Side-chain changes in an antibody Fv designed against D-lactate dehydratase

The target was D-lactate dehydratase from leotiomyceta: MYDLYSDQTSLSLIQSFAVAKKPVAAVCHGPAVLVNATTPSGTPLLAGAEVTAFSNVEEDQVQLSSIMPFMLEDELKRVGARYVRAEPWAEKVVVSSVHELGGVVVTGQNPASATGVGKAILKALGL

The starting Fv had heavy (H:) and light (L:) chains, each numbered sequentially: VH: QVQLVQSGAEVKKPGASVKVSCKASGYTYTSRGLNWMRQAPGQGLEWMGWIDFRYRYITYADKFQGRVTFTLDTSISTAYMELSRLRSDDTAVYYCARGFDPDPGLSQYWGQGTLVTVSS VL: DVVMTQSPLSLPVTLGQPASISCRSSQSVMEYYGMPLLHWYLQKPGQSPQLLIYLVSNRASGVPDRFSGSGSGTDFTLKISRVEAEDVGVYYCMQNNMGPLTFGQGTKLEIK

All structures and shifts in binding described here were computed, and none was confirmed by measurement.

The H:W50Y/H:D103S/L:Y33K mutant seemed, by prediction, to bind less strongly than the parent sequence, here the starting Fv. H:Trp50 had rested against target Asp60, Gln61 and Gln63, and L:Tyr33 against target Met1, His29 and Met68, while H:Asp103 had no steady partner. The mutant could not be placed reliably on the target. Shrinking the broad tryptophan ring may have cost packing, but the three effects could not be separated.

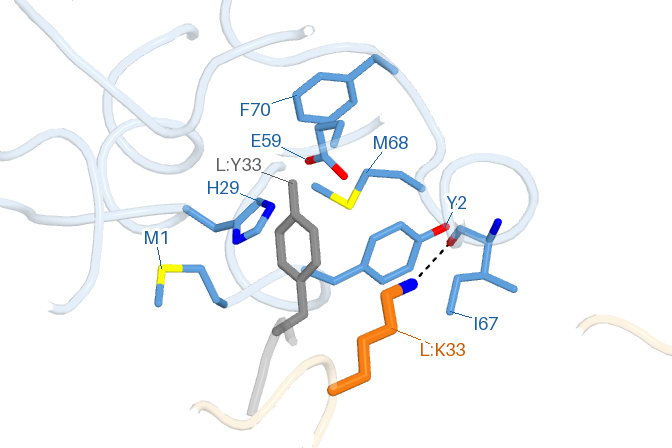
L:Y33K, with the old side chain gray, the new one orange, and target residues including Met1, His29 and Met68 blue. Dashes in these pictures mark polar contacts in a single prediction; some don't hold up in repeat predictions, and the text doesn't count them.

With H:P102W/L:L55F/L:M98W, the complex was predicted to form far less readily. In the parent sequence, H:Pro102 in CDR-H3 met target Ile67, L:Leu55 met target Leu64, and L:Met98 lay against target Gln61 and Trp89. Each was replaced by a larger aromatic residue, so crowding was a plausible cause, although no dependable structure showed it.

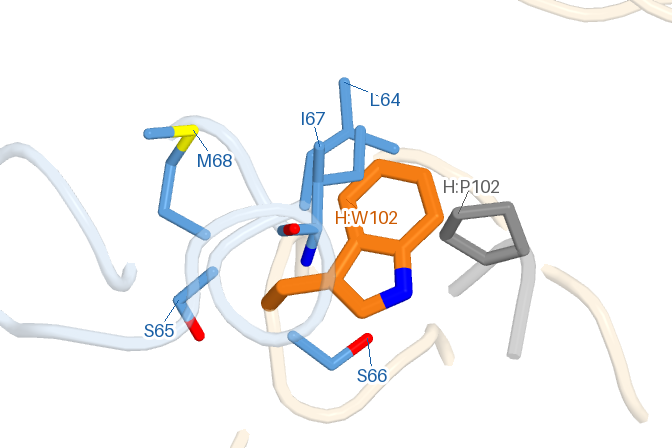
H:P102W overlaid on the parent pose, near target Leu64, Ser66 and Ile67.

Set against the parent sequence, H:W50N/H:P102W was computed to bind much more weakly, and its position was uncertain. Asparagine could hardly cover the stretch around target Gln63 as H:Trp50 had, while tryptophan again brought bulk beside target Ile67. The recurrence cast suspicion on H:P102W without isolating it.

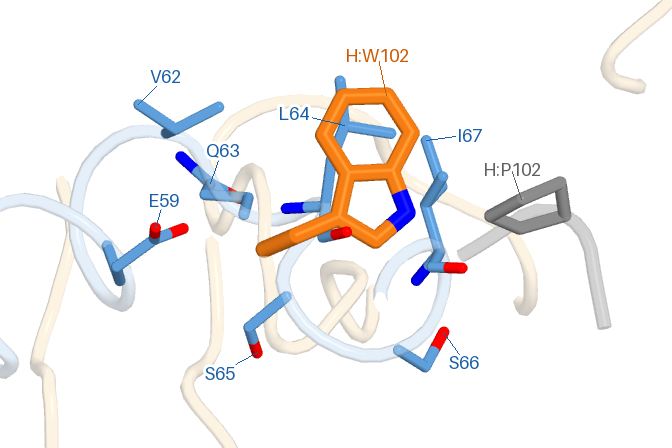
H:P102W overlaid on the parent pose, with target Val62 through Ile67.

The modelled grip of H:Y57H/L:Y32L loosened. L:Tyr32 in CDR-L1 had nestled among target His29, Val62, Leu64 and Ile67 and hydrogen-bonded to Glu59. H:Tyr57 had touched target Val57 and Pro88 and hydrogen-bonded to Glu87. The new contacts were unresolved, but leucine has no hydroxyl and histidine a shorter reach, so both bonds to glutamate may have suffered.

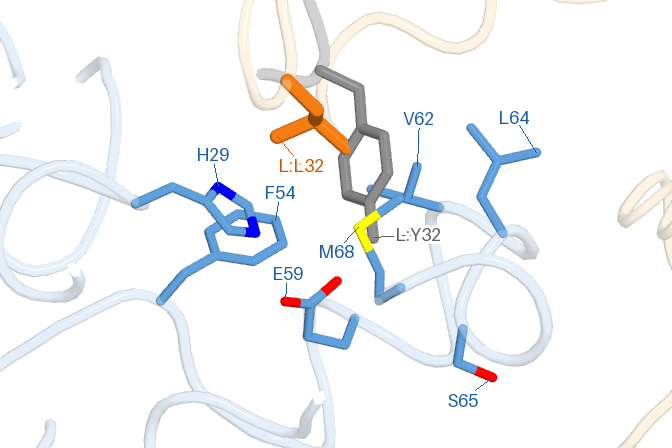
L:Y32L among target His29, Glu59, Val62 and Leu64.

With H:P102N/L:Y32R applied, predicted binding was reduced. Arginine might have paired with target Glu59, but it also brought charge into the largely nonpolar surroundings of the tyrosine ring. Asparagine likewise put a polar group where proline had met target Ile67. No reliable arrangement emerged to test either explanation.

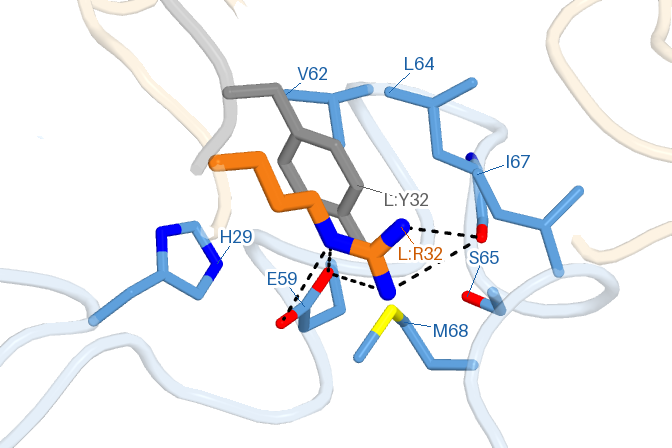
L:Y32R near target Glu59, Leu64 and Ile67.

The H:N35L/H:D52H/L:Y32H mutant appeared in the calculations to bind less strongly than the parent sequence. It removed the close approach of like charges between H:Asp52 and target Asp60, but also the amide through which H:Asn35 bonded to target Gln63 and the hydroxyl of L:Tyr32. These losses perhaps outweighed any electrostatic relief, though the mutant's contacts remained uncertain.

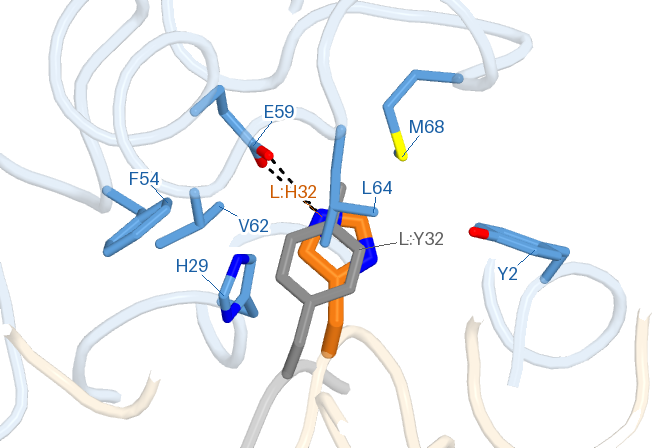
L:Y32H beside target His29, Glu59 and Val62.

After H:F100L/H:D103G/H:S107M, the complex was expected to form much less readily. Of these CDR-H3 residues, only H:Phe100 had held the target steadily, through packing and a backbone hydrogen bond with Gln63. Glycine may have made the loop more flexible, but no trustworthy pose was obtained, and the old contacts did not explain so large a loss.

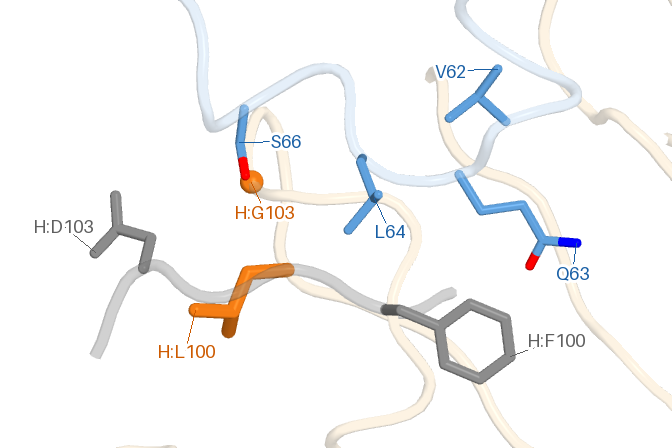
H:F100L/H:D103G overlaid on the parent pose, near target Gln63, Leu64 and Ser66.

Compared with the parent sequence, H:R32D/L:L37E/L:L55V was a far weaker predicted binder. L:Leu37 and L:Leu55 had covered target Val62 and Leu64, whereas H:Arg32 only grazed target Ser65 and Ser66. The mutant found no settled position. A carboxylate and a shortened side chain probably made poor partners for the hydrophobic patch, since burying an unpaired charge is costly.

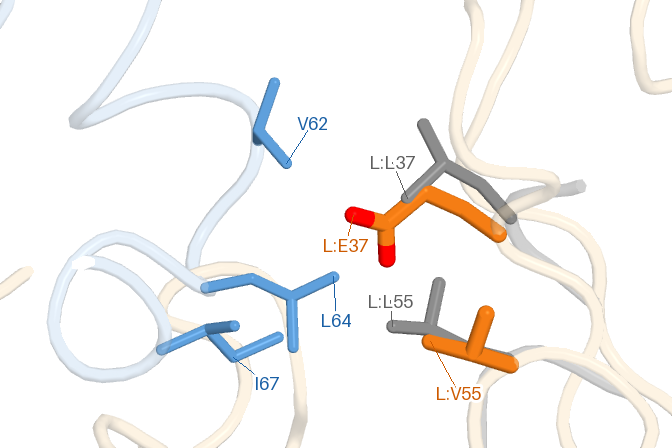
L:L37E/L:L55V overlaid on the parent pose, facing target Val62, Leu64 and Ile67.

The computed hold of H:R32N/H:N35T/H:D103Y slackened greatly. The only firm contact among the original residues had been the hydrogen bond from H:Asn35 to target Gln63, which threonine may have been too short to keep. With no credible model of the complex, the lost arginine and the bulky new tyrosine also remained possible causes.

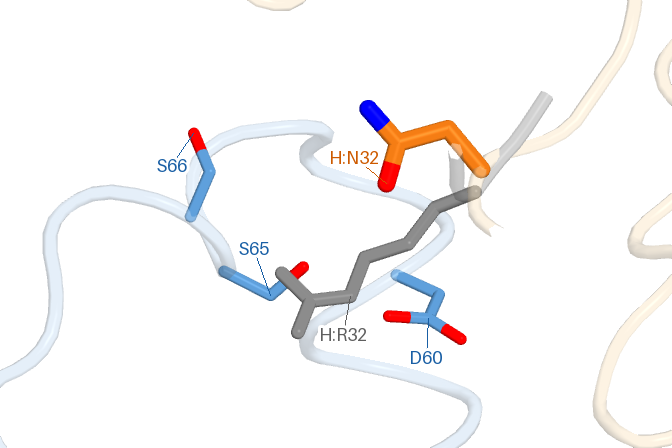
H:R32N near target Asp60, Ser65 and Ser66.

With H:W50H/H:F100T in place, binding was predicted to decline. Both original rings had leaned on target Gln63, and H:Trp50 also reached target Asp60 and Gln61. The smaller, more polar replacements presumably covered this segment less well, although their contacts could not be assigned.

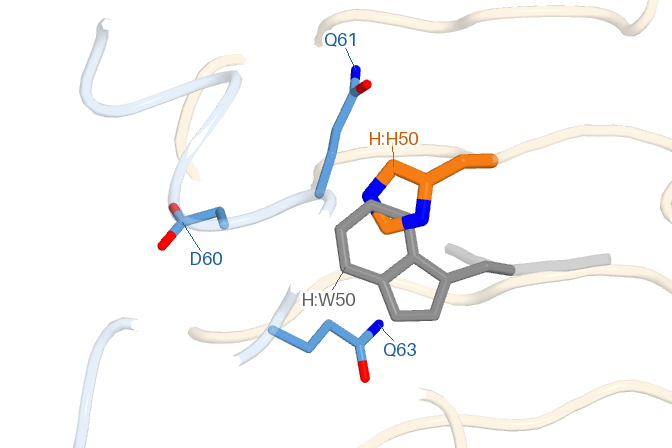
H:W50H beside target Asp60, Gln61 and Gln63.

The H:R54N/L:L37I mutant seemed, by prediction, to bind more strongly than the parent sequence. In CDR-H2, the salt bridge from H:Arg54 to target Asp60 became a hydrogen bond from asparagine. L:Ile37 kept the leucine's contact with target Val62 and added Leu64. Nearby, L:Met30 gained target Val62, L:Tyr33 reached target Phe70, and L:Tyr32 bonded to the Leu64 backbone. Isoleucine, branching closer to the main chain, may have seated CDR-L1 better, though neither change was tested alone. Both were carried into the new parent sequence.

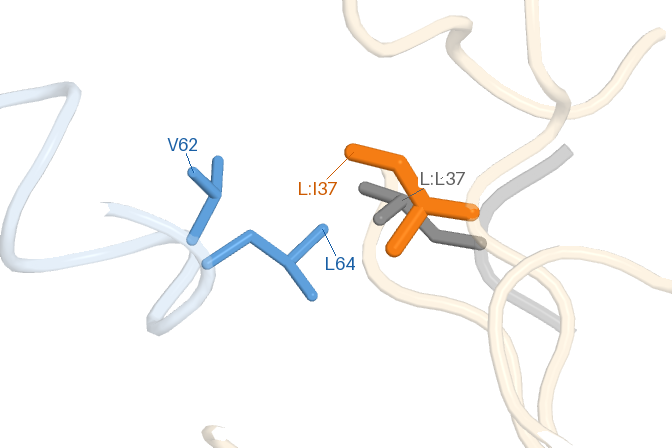
L:L37I against target Val62 and Leu64.

When this parent sequence underwent H:D103K/L:Y33H, the complex was predicted to form far less readily. H:Asp103 had by now come to touch target Ser66, and L:Tyr33 lay across target Met1, His29, Met68 and Phe70. The mutant's placement was unclear. Reversing a charge in CDR-H3 may have disturbed that loop, but this pair alone could not distinguish that effect from the smaller ring.

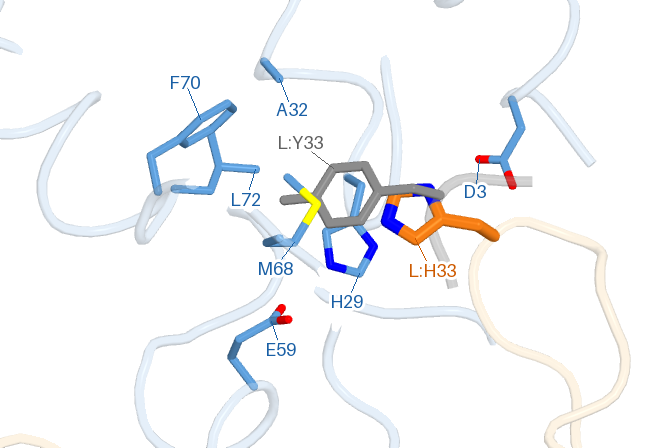
L:Y33H near target His29, Met68 and Phe70.

Relative to the parent sequence, H:W50S/L:Y32I bound much more weakly in the calculations and gave no dependable pose. Serine left little to replace the ring lying on target Gln61 and Gln63. Isoleucine remained hydrophobic, but its side chain could not supply the tyrosine's hydrogen bonds to target Glu59 and the Leu64 backbone. Two anchors were probably lost together.

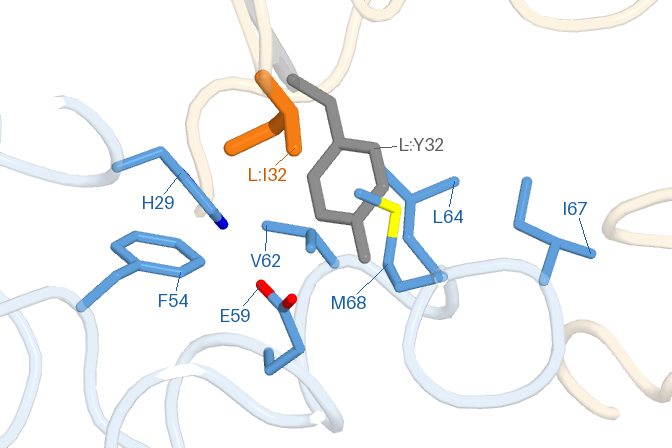
L:Y32I among target His29, Glu59, Val62 and Leu64.

The predicted grip of H:F100L/H:P102A/L:P100L tightened. H:Leu100 lay against target Leu64, whereas phenylalanine had met Gln63. H:Ala102 gave up the proline's contact with target Ile67 and only brushed Ser66, and L:Leu100, like the proline before it, had no steady partner. H:Arg32, H:Asp52 and H:Tyr55 gained packing against target Asp60, while L:Met30 lost Val62 and L:Tyr33 lost Phe70. Pairing leucine with leucine and removing rigid prolines may have let the interface resettle. All three changes joined the parent sequence.

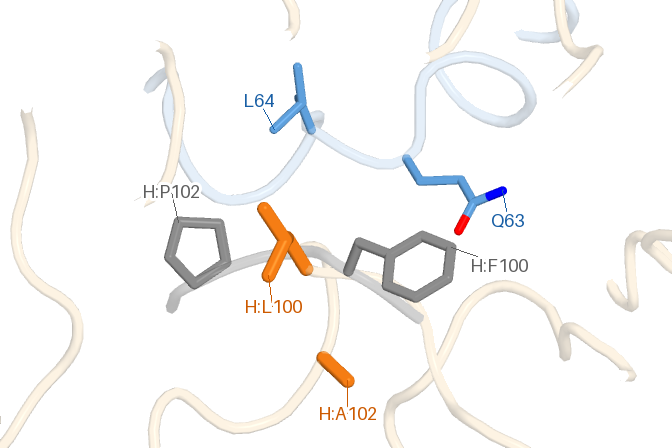
H:F100L/H:P102A near target Gln63 and Leu64, with the previous binder overlaid on the new pose.

With L:Y32K/L:Y54L applied, modelled binding was sharply reduced. L:Tyr32 had combined broad packing with hydrogen bonds to target Glu59 and the Leu64 backbone, and the framework residue L:Tyr54 had touched target Ile67. The new geometry was undetermined, but as with arginine earlier, a positive charge near Glu59 seemed no substitute for tyrosine.

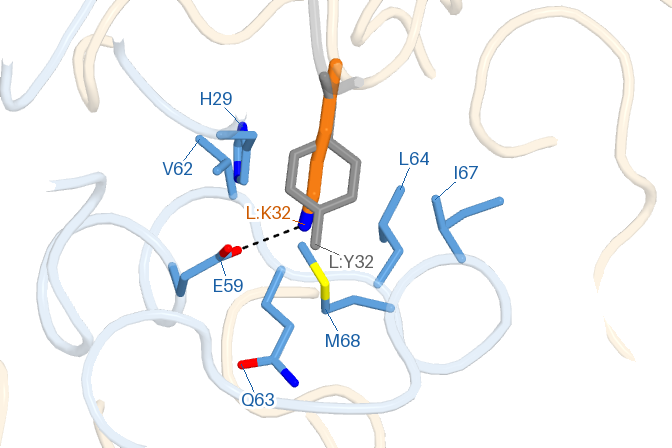
L:Y32K near target His29, Glu59, Leu64 and Met68.

The H:R32T/L:Y33K mutant appeared, by prediction, to bind about as strongly as the parent sequence, and was not kept. L:Lys33 preserved the tyrosine's contacts with target His29 and Met68, suggesting that a ring was unnecessary there. H:Thr32 lost the arginine's salt bridge to target Asp60 and hydrogen bond to Ser65, and L:Tyr54 left target Ile67. The contacts did not explain why these losses cost so little.

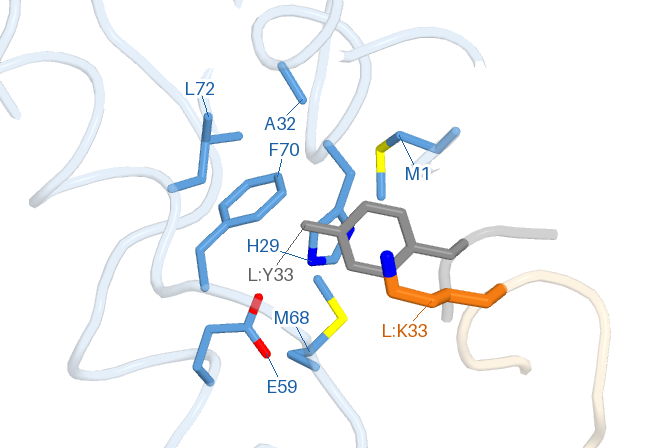
L:Y33K beside target His29 and Met68.

With H:R56D/L:Y33H, the complex was expected to form more readily, and both changes were kept. L:His33 retained contact with target His29 and Met68, while neither H:Arg56 nor its replacement steadily touched the target. The adjacent H:Tyr57, however, gained a hydrogen bond to target Arg85 and packing against Glu87, and L:His39 reached target Leu64. H:Tyr55 lost Asp60 and L:Tyr54 lost Ile67. The charge reversal may have eased the approach of CDR-H2 to Arg85. The result also pointed to H:D103K as the likelier cause of the earlier loss involving L:Y33H, although the parent sequences differed.

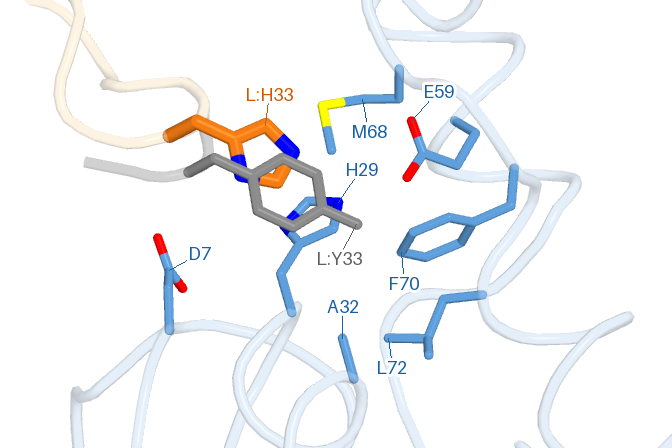
L:Y33H with target His29, Glu59, Met68 and Phe70.

This mutant was the best design overall and was predicted to bind far better than the starting Fv, through a confidently modelled interface. It carried H:R54N/H:R56D/H:F100L/H:P102A/L:Y33H/L:L37I/L:P100L, giving the sequence: VH: QVQLVQSGAEVKKPGASVKVSCKASGYTYTSRGLNWMRQAPGQGLEWMGWIDFNYDYITYADKFQGRVTFTLDTSISTAYMELSRLRSDDTAVYYCARGLDADPGLSQYWGQGTLVTVSS VL: DVVMTQSPLSLPVTLGQPASISCRSSQSVMEYHGMPILHWYLQKPGQSPQLLIYLVSNRASGVPDRFSGSGSGTDFTLKISRVEAEDVGVYYCMQNNMGLLTFGQGTKLEIK

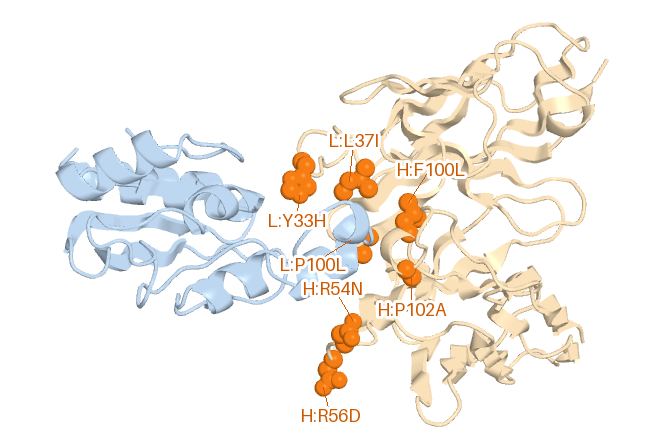
The whole final complex, with the target pale blue, the binder pale orange, and side chains differing from the start as orange spheres.

The predictions favored a binder that enclosed the target segment from Glu59 to Met68. Target Leu64 was best served by medium-sized aliphatic side chains, namely H:Leu100, L:Ile37 and L:Leu55, alongside L:Tyr32, whose ring packed broadly while it bonded to Glu59. Target Gln63 was matched by the large ring of H:Trp50 and the amide of H:Asn35, while H:Asp101 and L:Asn96 bonded to the segment's backbone. On the flanks, H:Tyr55 and H:Tyr57 combined packing on target Val57 with polar bonds, and L:Met30 and L:Met98 covered target Trp89.

There was more latitude at L:Tyr33, where histidine or lysine kept the main contacts, and neither salt bridge to target Asp60 appeared indispensable. The predictions disfavored mutants that replaced L:Tyr32, H:Trp50, H:Asn35, L:Leu55 or the scarcely engaged H:Asp103, that put charge against target Val62 and Leu64, or that exchanged H:Pro102 for tryptophan or asparagine rather than small alanine. Because every mutant combined changes, these preferences remained inferences, but together they favored keeping the aromatic anchors and adjusting the nonpolar fit around them.